The target is 3-dehydroquinate dehydratase.

Target sequence: MCILILRGPQADPAPLAPMQLPECAGRALRTLACADVDSLIAELHAAGGDAEVELVLLDSGDLPLSERSCALALRAAVDALPTPYIELHTDSDQELEPWLHAQHAPLAVVITPHDALRAYAMSLGIAARCLPSMHAPLRVAA

Starting antibody Fv, numbered sequentially along each chain: VH: QVQLVQSGAEVKKPGASVKVSCKASGYDSKYSDIHWVRQAPGQRPEWMGWIFFLNGGTKYSQKFQDRVNLTRDTSASTVFMELINLRFEDTAIYYCIRLYFEAPWGQGTLVTVSS VL: EIVLTQSPLSLPVTLGQPASISCRSSQDLQRFGVPAMLNWFQQRPGQSPRRLIYKASNRDSGVPDRFSGSGSGTDFTLRISRVEAEDIGVYYCMQDLQYPLTFGQGTRLEIK

Predicted starting complex, target first:
């Protein structure tokens, strides 16, 4: 079971600290940096069918959402997600809702200008509070 | 509004292969993920896999992954499903589907495998 | 693989009367904070399937109000409040929570 971090092509340079964070609520952290918006949309669809993915952190950056076909395609991918997701924004203030009007609202929108480490820390903290406790990996100490 | 138009019915012998086309039309066709299912007579539909049209990314059902290949031609707005080493139990109607928004299905392509 | 089990498999009904179709999943179809990923399709004789309901209870555009979906977790129901002649066909539930996508066995709705 994992939390999937999807990074858009215009997302700020990845902070190393989120890659080194401990497990979040017993879940592994998996990061995919997408080369373009098309790959981001494809990875959202792939995550939608992945039984191991429990939550998506979407670090979208600037996306070409003024192109209507792109906005509709991203909305479709978001609306098809069977998991909650969190939007992260650091140096971009391009929140998705004004462009997508997705029916699948994010669990949270985290905006920390120029502070990607805080964005990831806050987002993982929210995920830990909202995801059900995973008792299957918990071992009872004898 | 979005239409999926498939190629015509095919009759094949056991051991042959078949390639079914699915042409997407409509405003967001380049961003479509196209799923393929088949339905044998009197049976439930069975998912075979999907392809993301723009980058060609695919995911296959484990049952079919050794025999099915999904490809696309971006200039023709068309995806293709190829099934190799056909058997009698592969006789079915094959559908291409876009599963979000209106969830349109293609009209279906009957593939008959007989000797 | 998620197994979906429909009941009944055959449903004879009188025109104007309600009909109810059950779908039971081998696994919970609802993840935290998200509606259950259960869909209902109608297949009229000789036609491609048509989606009626997505995410357990949302009607697709153009689907008559007499169709409704309900349920959560592992138990789901499609209801037709007043059956019409055009409703004849086979109804399938389908889950899109995870790959492979899977369908129920189908329920054949027939007019008595």
């Amino acid at each position: 079971m994992c939390i999937l971090i999807l990074r858009g092509p215009q997302a700020d340079p990845a902070p190393l600290a989120p890659m080194q964070l401990p497990e979040c609520a017993g879940r592994a952290l998996r990061t995919l940096a997408c080369a373009d918006v098309d790959s981001l949309i494809a990875e959202l669809h792939a995550a939608g069918g992945d039984a191991e993915v429990e939550l998506v952190l979407l670090d979208s950056g600037d996306l070409p959402l003024s192109e209507r076909s792109c906005a509709l395609a991203l909305r479709a991918a978001v609306d098809a997600l069977p998991t909650p997701y969190i939007e992260l924004h650091t140096d971009s203030d391009q929140e998705l809702e004004p462009w997508l009007h997705a029916q699948h609202a994010p669990l949270a929108v985290v905006i920390t200008p120029h502070d990607a480490l805080r964005a990831y820390a806050m987002s993982l903290g929210i995920a830990a509070r909202c995801l059900p406790s995973m008792h299957a990996p918990l071992r009872v100490a004898a | 509004q979005v239409q999926l138009v498939q190629s015509g019915a095919e009759v094949k012998k056991p051991g042959a292969s078949v390639k079914v086309s699915c042409k997407a039309s409509g405003y967001d066709s380049k961003y479509s993920d196209i799923h393929w299912v088949r339905q044998a007579p009197g049976q439930r539909p069975e998912w075979m896999g999907w392809i993301f049209f723009l980058n060609g990314g695919t995911k296959y059902s484990q049952k079919f992954q050794d025999r099915v290949n999904l490809t696309r031609d971006t200039s023709a707005s068309t995806v293709f499903m190829e099934l190799i080493n056909l058997r009698f139990e592969d006789t079915a109607i094959y559908y291409c589907i876009r599963l979000y928004f209106e969830a349109p299905w293609g009209q279906g392509t009957l593939v008959t495998v007989s000797s | 693989e998620i197994v979906l089990t429909q009941s009944p498999l055959s449903l004879p009904v009188t025109l104007g009367q309600p009909a109810s179709i059950s779908c039971r999943s081998s696994q919970d179809l609802q993840r935290f904070g998200v509606p259950a990923m259960l869909n209902w399709f109608q297949q009229r004789p000789g036609q491609s399937p048509r989606r009626l309901i997505y995410k357990a209870s949302n009607r697709d555009s153009g689907v008559p109000d007499r169709f409704s979906g309900s349920g959560s977790g592992t138990d789901f129901t499609l209801r037709i409040s007043r059956v019409e002649a055009e409703d004849i066909g086979v109804y399938y539930c389908m889950q899109d929570l995870q790959y492979p996508l899977t369908f129920g066995q189908g329920t054949r709705l027939e007019i008595k």

All structures and binding effects here are computed predictions, not experimental measurements.

Problem: What do heavy Tyr31Met, Phe52Glu and Tyr100Lys do together?

Solution: Predicted binding is greatly reduced, and no reliable pose emerges. In the parent, heavy Tyr31 lies against target Ile41, Ser69, Cys70 and Ala73, Phe52 against Ile41, Ala42 and His45, and Tyr100 against His45 and Ala76. Replacing three rings and adding two charges probably suits this largely nonpolar surface poorly.

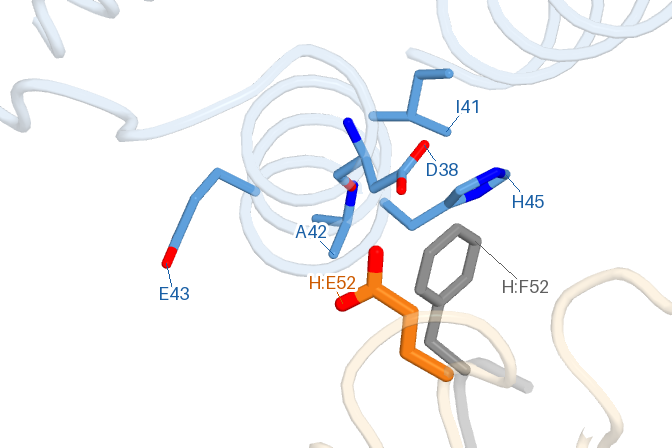
Heavy Phe52Glu on the parent's pose near target Ile41, Ala42 and His45, with the old side chain gray, the new orange and target residues blue. The close-ups each come from a single predicted structure, whose polar contacts are dashed; the text follows the consensus of the predictions, so the two can differ.

Problem: How do heavy Asp28Tyr and Tyr31His fare?

Solution: The pair is predicted to be beneficial and makes the new parent. Heavy Asp28 had no stable contact, whereas Tyr28 rests on target Ser69 and Leu72. Heavy His31 gives up target Ile41 and Cys70 but hydrogen-bonds to Asp38, and neighboring heavy Tyr27 gains target Arg68 and Ser69. Either edit could be responsible.

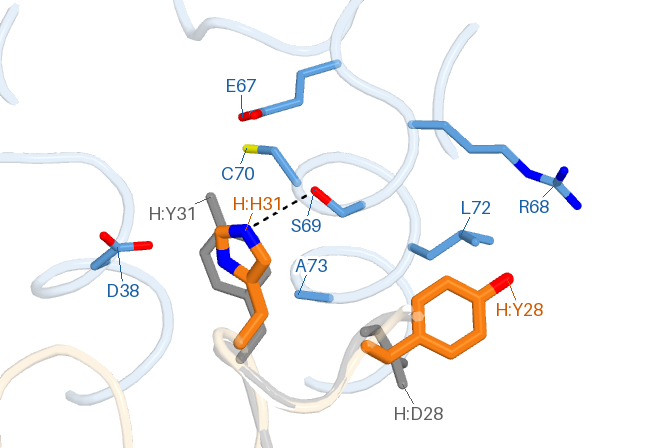
Heavy Asp28Tyr and Tyr31His near target Asp38, Ser69 and Leu72.

Problem: What follows from heavy Tyr100Arg?

Solution: It is predicted to be strongly deleterious, leaving no dependable pose. The tyrosine lay on target Ala76, whose methyl group probably makes a poor partner for a long, positively charged side chain.

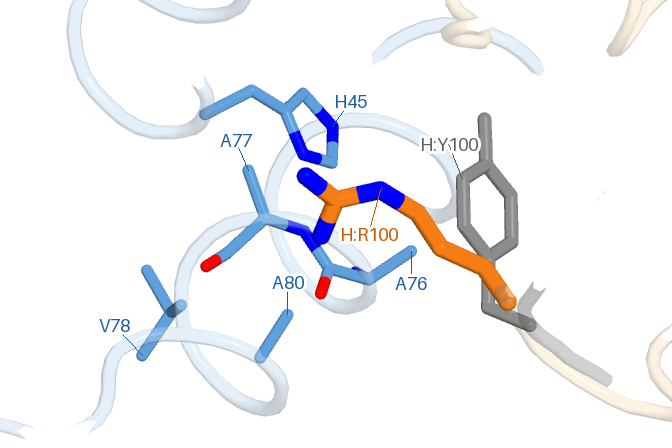
Heavy Tyr100Arg on the parent's pose near target His45, Ala76 and Ala80.

Problem: What is the effect of heavy Phe101Pro?

Solution: Predicted binding is essentially unchanged, so the parent stays. Proline only grazes target Ala76, where phenylalanine made firm contact, and heavy Tyr100 moves from target Ala76 to Ala80. The large ring appears dispensable.

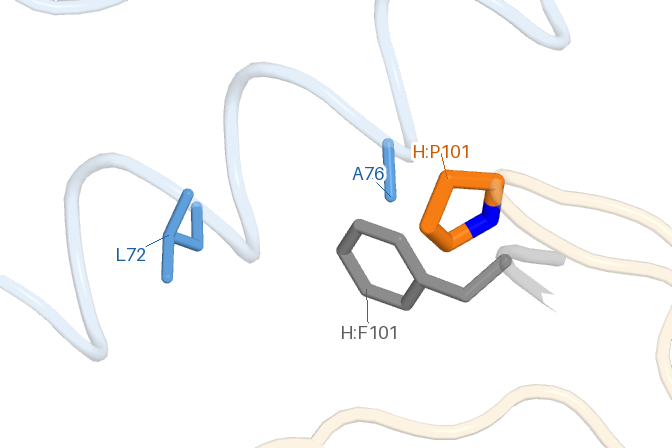
Heavy Phe101Pro near target Leu72 and Ala76.

Problem: How does light Tyr99Arg compare with the parent?

Solution: Predicted binding is improved, and the edit is carried forward. Both residues contact target Gly49 and share a backbone hydrogen bond with it, but a second bond moves from the backbone of target His45 to that of Ala46. Arginine's flexible hydrogen-bond donors may suit this spot. Heavy His31 also gains target Ile41.

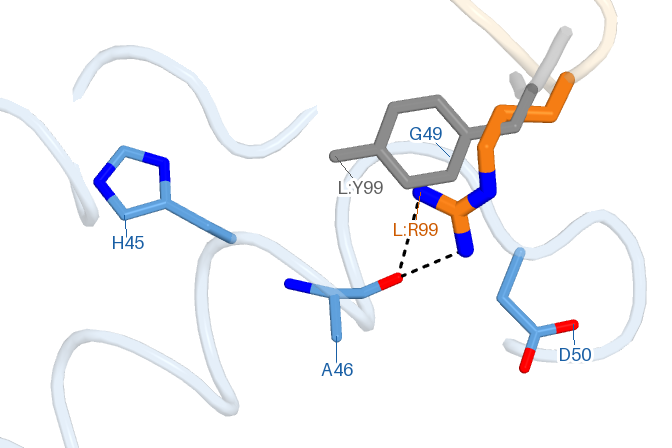
Light Tyr99Arg near target His45, Ala46 and Gly49.

Problem: What happens with heavy His31Tyr?

Solution: The reversal is predicted to be deleterious. Tyrosine keeps the hydrogen bond to target Asp38 and the contacts with Ile41 and Ala73, and even adds packing on Asp38. Heavy Asp33 loses target His45, but the contacts offer no clear explanation.

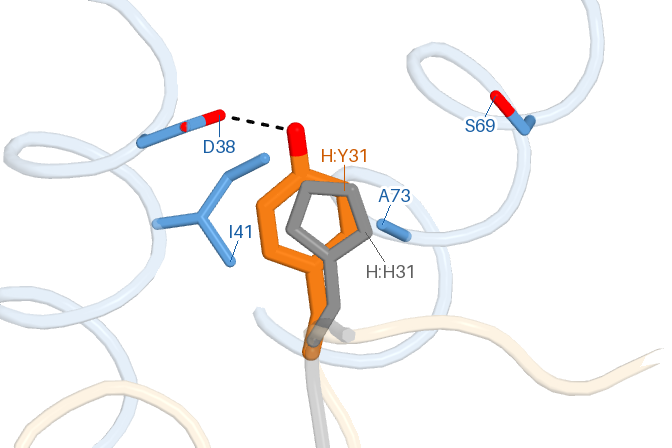
Heavy His31Tyr near target Asp38, Ile41 and Ala73.

Problem: What does light Phe32Leu do?

Solution: Predicted binding is reduced. Phenylalanine spans target Leu107 and Cys130, while the smaller leucine reaches only Cys130. The lost hydrophobic contact may matter in this parent.

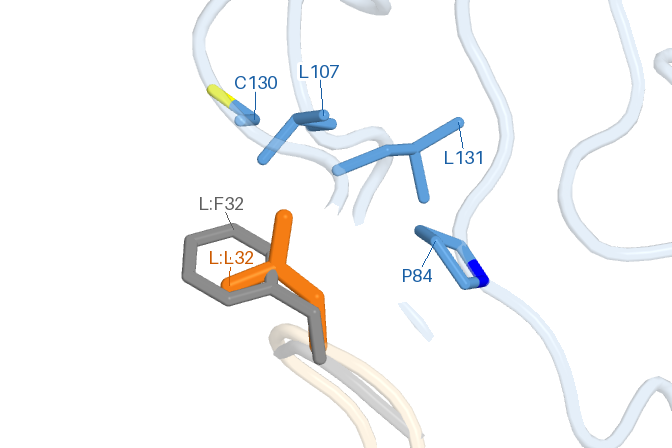
Light Phe32Leu near target Leu107 and Cys130.

Problem: How do heavy Asp33Tyr, heavy Phe52Gly and light Asp96Ser combine?

Solution: They are predicted to be strongly deleterious, with no trustworthy pose. Heavy Asp33 and Phe52 both met target His45, while light Asp96 only brushed target Gly48 and Pro82. Adding one ring and removing another may disrupt the fit around His45, though no edit is isolated.

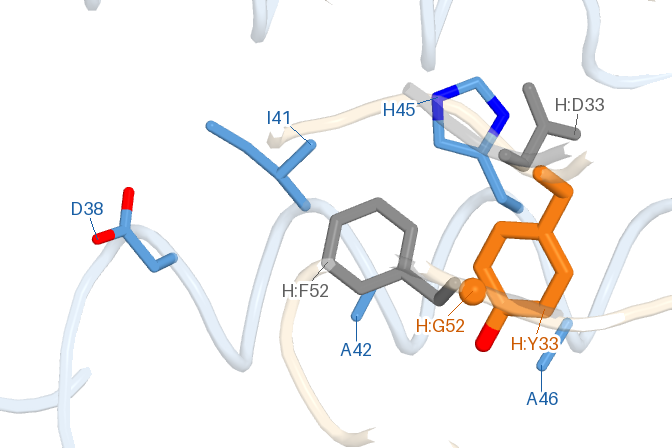
Heavy Asp33Tyr and Phe52Gly near target Ile41, Ala42 and His45.

Problem: What comes of light Tyr54His and Leu97Ile?

Solution: The variant is predicted to be neutral and is not kept. Light position 54, in the framework, loses only a marginal contact with target Gln103. Isoleucine meets target Pro82 as leucine did, consistent with their similar size and hydrophobicity.

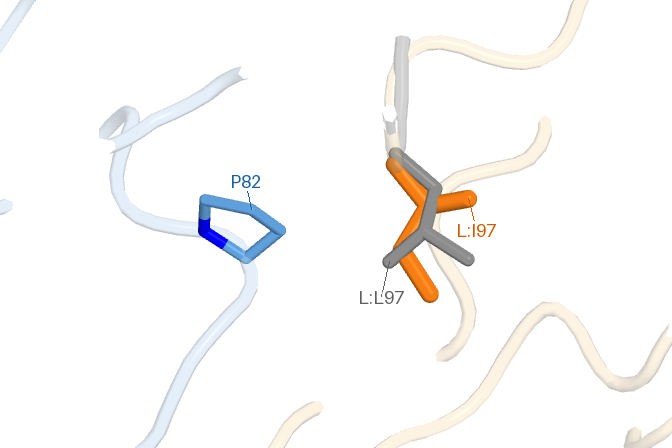
Light Leu97Ile beside target Pro82.

Problem: What about light Val34Phe, Gln98His and Arg99His?

Solution: Predicted binding is sharply reduced, and the pose becomes uncertain. Light Val34 sat against target Pro82, Thr83 and Pro84, Gln98 touched Ala51, and Arg99 bonded to the backbone of Ala46 and Gly49. Phenylalanine may crowd the valine's site, but either histidine could also contribute.

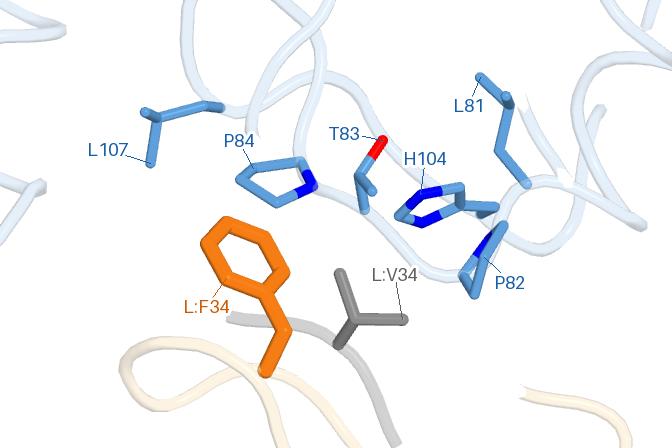
Light Val34Phe near target Pro82, Thr83 and Pro84.

Problem: What is the joint effect of heavy Ser29Ala, His31Tyr and Phe101Pro?

Solution: Predicted binding is improved, and all three enter the parent. Heavy position 29 has no stable target contact before or after. Heavy Tyr31 keeps the bond to target Asp38 and adds packing on Asp38 and Ser69, while heavy Pro101 retains target Ala76. Heavy Tyr100 trades target His45 for Asp79 and Ala80, and light Pro35 gains target His104.

Alone in earlier parents, His31Tyr was predicted to be deleterious and Phe101Pro neutral. The gain may come from Ala29 or from the edits reshaping the loops together.

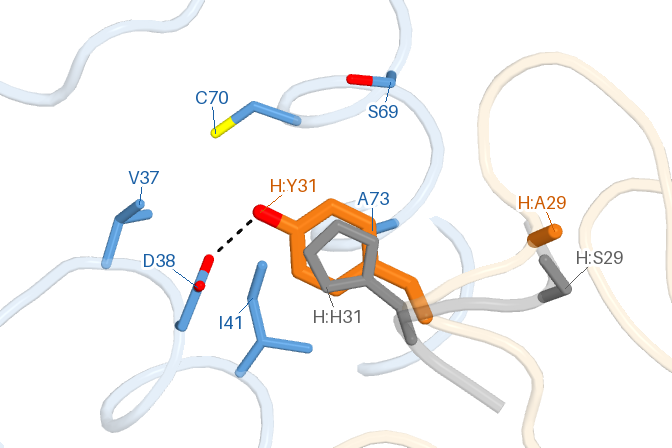
Heavy His31Tyr and Ser29Ala near target Asp38, Ile41 and Ser69.

Problem: How does light Phe32Leu fare in this parent?

Solution: Here it is predicted to be neutral and is not adopted. Phenylalanine now covers target Leu107, Cys130, Ser133 and Met134, and leucine again keeps only Cys130. The contacts do not explain why the earlier penalty disappears.

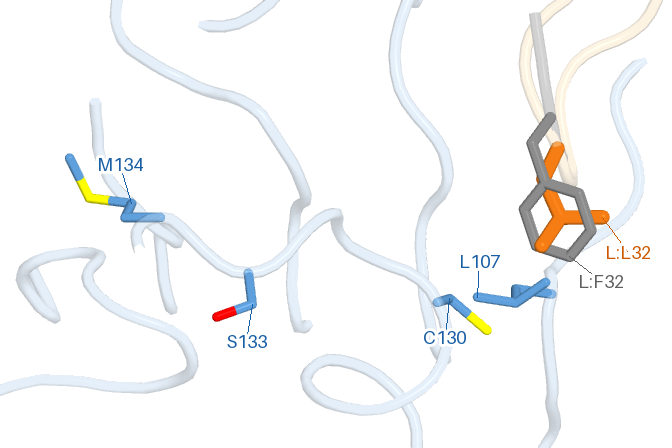
Light Phe32Leu near target Leu107, Cys130, Ser133 and Met134.

Problem: What results from heavy Tyr100Phe?

Solution: Predicted binding is about unchanged, and the parent stands. The ring loses target Ala76 but stays on Asp79 and Ala80, with mixed gains and losses elsewhere. Tyrosine's hydroxyl seems unnecessary.

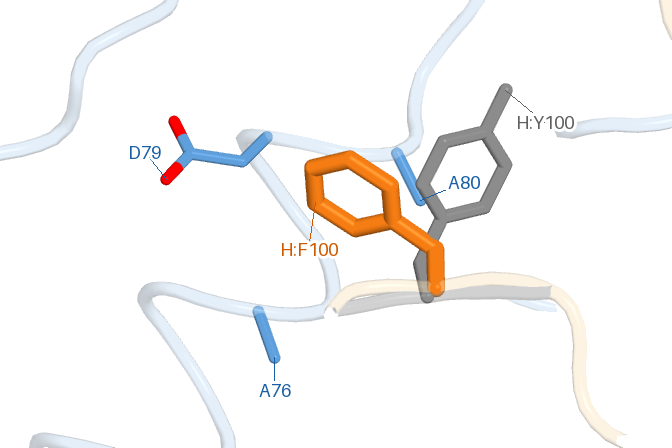
Heavy Tyr100Phe near target Ala76, Asp79 and Ala80, with the parent laid onto the variant's pose.

Problem: What do heavy Tyr100His, light Val34His and light Tyr54Lys do?

Solution: They are predicted to be strongly deleterious. The pose shifts, and heavy His100 keeps only target Ala80. Light His34 bonds to the backbone of target Leu81 but loses Thr83 and Pro84, and light Lys54 leaves target Gln103. One new hydrogen bond apparently cannot offset the lost packing.

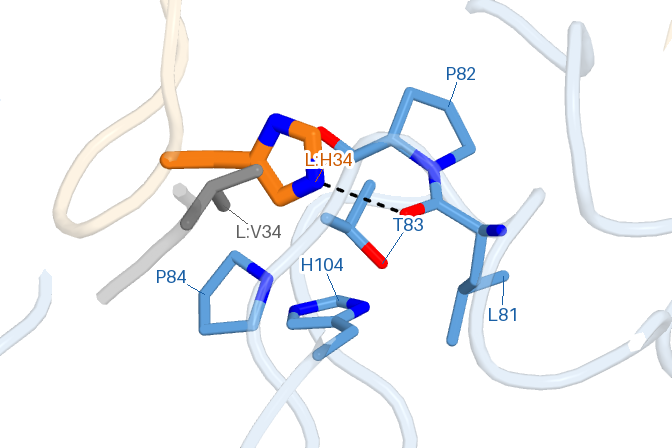
Light Val34His near target Leu81, Pro82, Thr83 and Pro84.

Problem: How do heavy Asp33Glu, light Pro35Gly and light Leu97Tyr perform?

Solution: Predicted binding is reduced. The longer heavy Glu33 adds a hydrogen bond to target His45, but heavy Trp50 loses its contact there. Light Gly35 gives up target His104, light Tyr97 only skims target Pro82, and light Val34 loses Pro82 as well. Looser packing may outweigh the added bond.

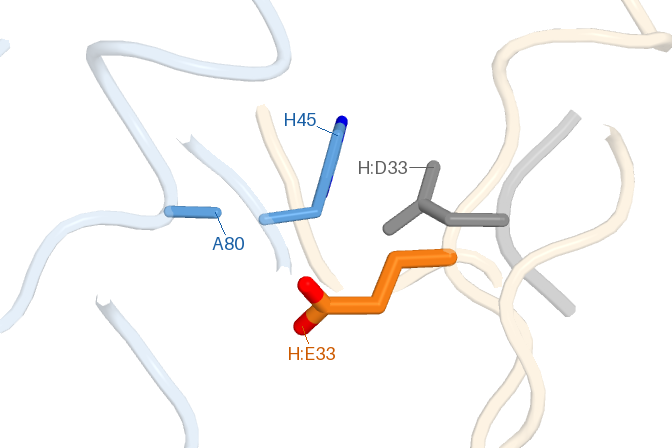
Heavy Asp33Glu near target His45 and Ala80.

Problem: What happens with heavy Phe52Ser and Tyr100Asn?

Solution: The pair is predicted to be neutral and is not retained. Heavy Ser52 loses target His45 and scarcely reaches Ala42, while heavy Asn100 keeps only target Ala80. The pose shifts, costing heavy Tyr31 its bond to target Asp38. New contacts may compensate: heavy Asp33 bonds to target His45, Trp50 reaches Ala46, and Leu54 reaches Ile41.

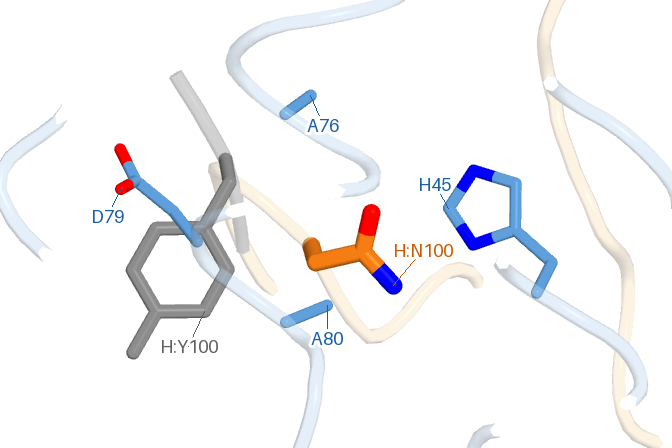
Heavy Tyr100Asn near target Ala76, Asp79 and Ala80.

Problem: What is the effect of heavy Tyr27Asp, heavy Tyr31Leu and light Arg31Lys?

Solution: The combination is predicted to be deleterious. Heavy Asp27 loses target Leu72 and only grazes Arg68. Heavy Leu31 holds none of tyrosine's contacts, including the bond to target Asp38. Light Lys31 gains target Thr83 and a bond to the Val53 backbone, probably too little to replace two rings.

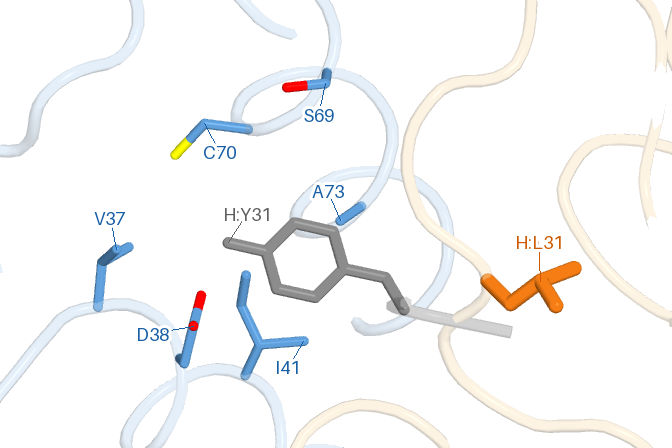
Heavy Tyr31Leu near target Asp38, Ile41, Ser69 and Ala73.

The best design overall carries heavy Asp28Tyr, Ser29Ala and Phe101Pro and light Tyr99Arg, with heavy position 31 back at tyrosine. Its modelled interface is confident, and its predicted binding is greatly improved over the start.

Final sequence: VH: QVQLVQSGAEVKKPGASVKVSCKASGYYAKYSDIHWVRQAPGQRPEWMGWIFFLNGGTKYSQKFQDRVNLTRDTSASTVFMELINLRFEDTAIYYCIRLYPEAPWGQGTLVTVSS VL: EIVLTQSPLSLPVTLGQPASISCRSSQDLQRFGVPAMLNWFQQRPGQSPRRLIYKASNRDSGVPDRFSGSGSGTDFTLRISRVEAEDIGVYYCMQDLQRPLTFGQGTRLEIK

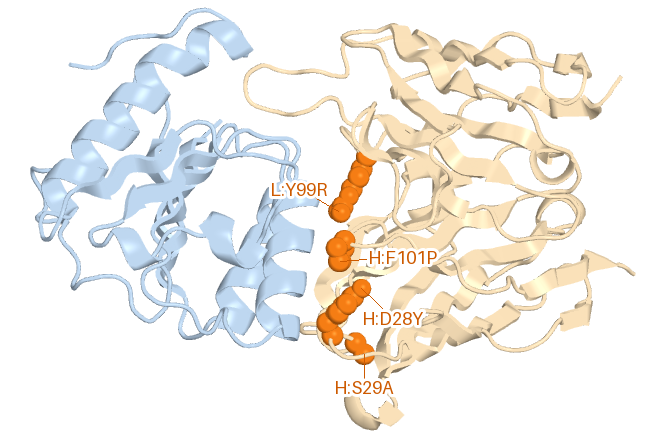
The final complex, with the target pale blue, the binder pale orange and side chains that differ from the start as orange spheres.

On the target's helices, the predictions favor aromatic residues at heavy 27 and 28, covering target Arg68, Ser69 and Leu72. Heavy 31 suits a ring that can hydrogen-bond to target Asp38, which also forms a salt bridge with heavy Lys30. Heavy Asp33, Trp50 and Phe52 surround target His45. Heavy 100, over target Ala76, Asp79 and Ala80, accepts tyrosine or phenylalanine. It and heavy 52 tolerate small polar residues together, with a shifted pose.

On the light chain, the predictions favor keeping compact Val34 against target Pro82 to Pro84, Pro35 against His104, and leucine or isoleucine at 97 against Pro82. Phenylalanine is the safer choice at light 32, near target Leu107 and Cys130. Arginine is preferred to tyrosine at light 99, although it has no steady contact in the final model.

The clearest thing to avoid is arginine at heavy 100. Rings at light 34, glutamate or glycine at heavy 52, and trading packing for a single hydrogen bond also look unfavorable, though that evidence comes only from combined edits.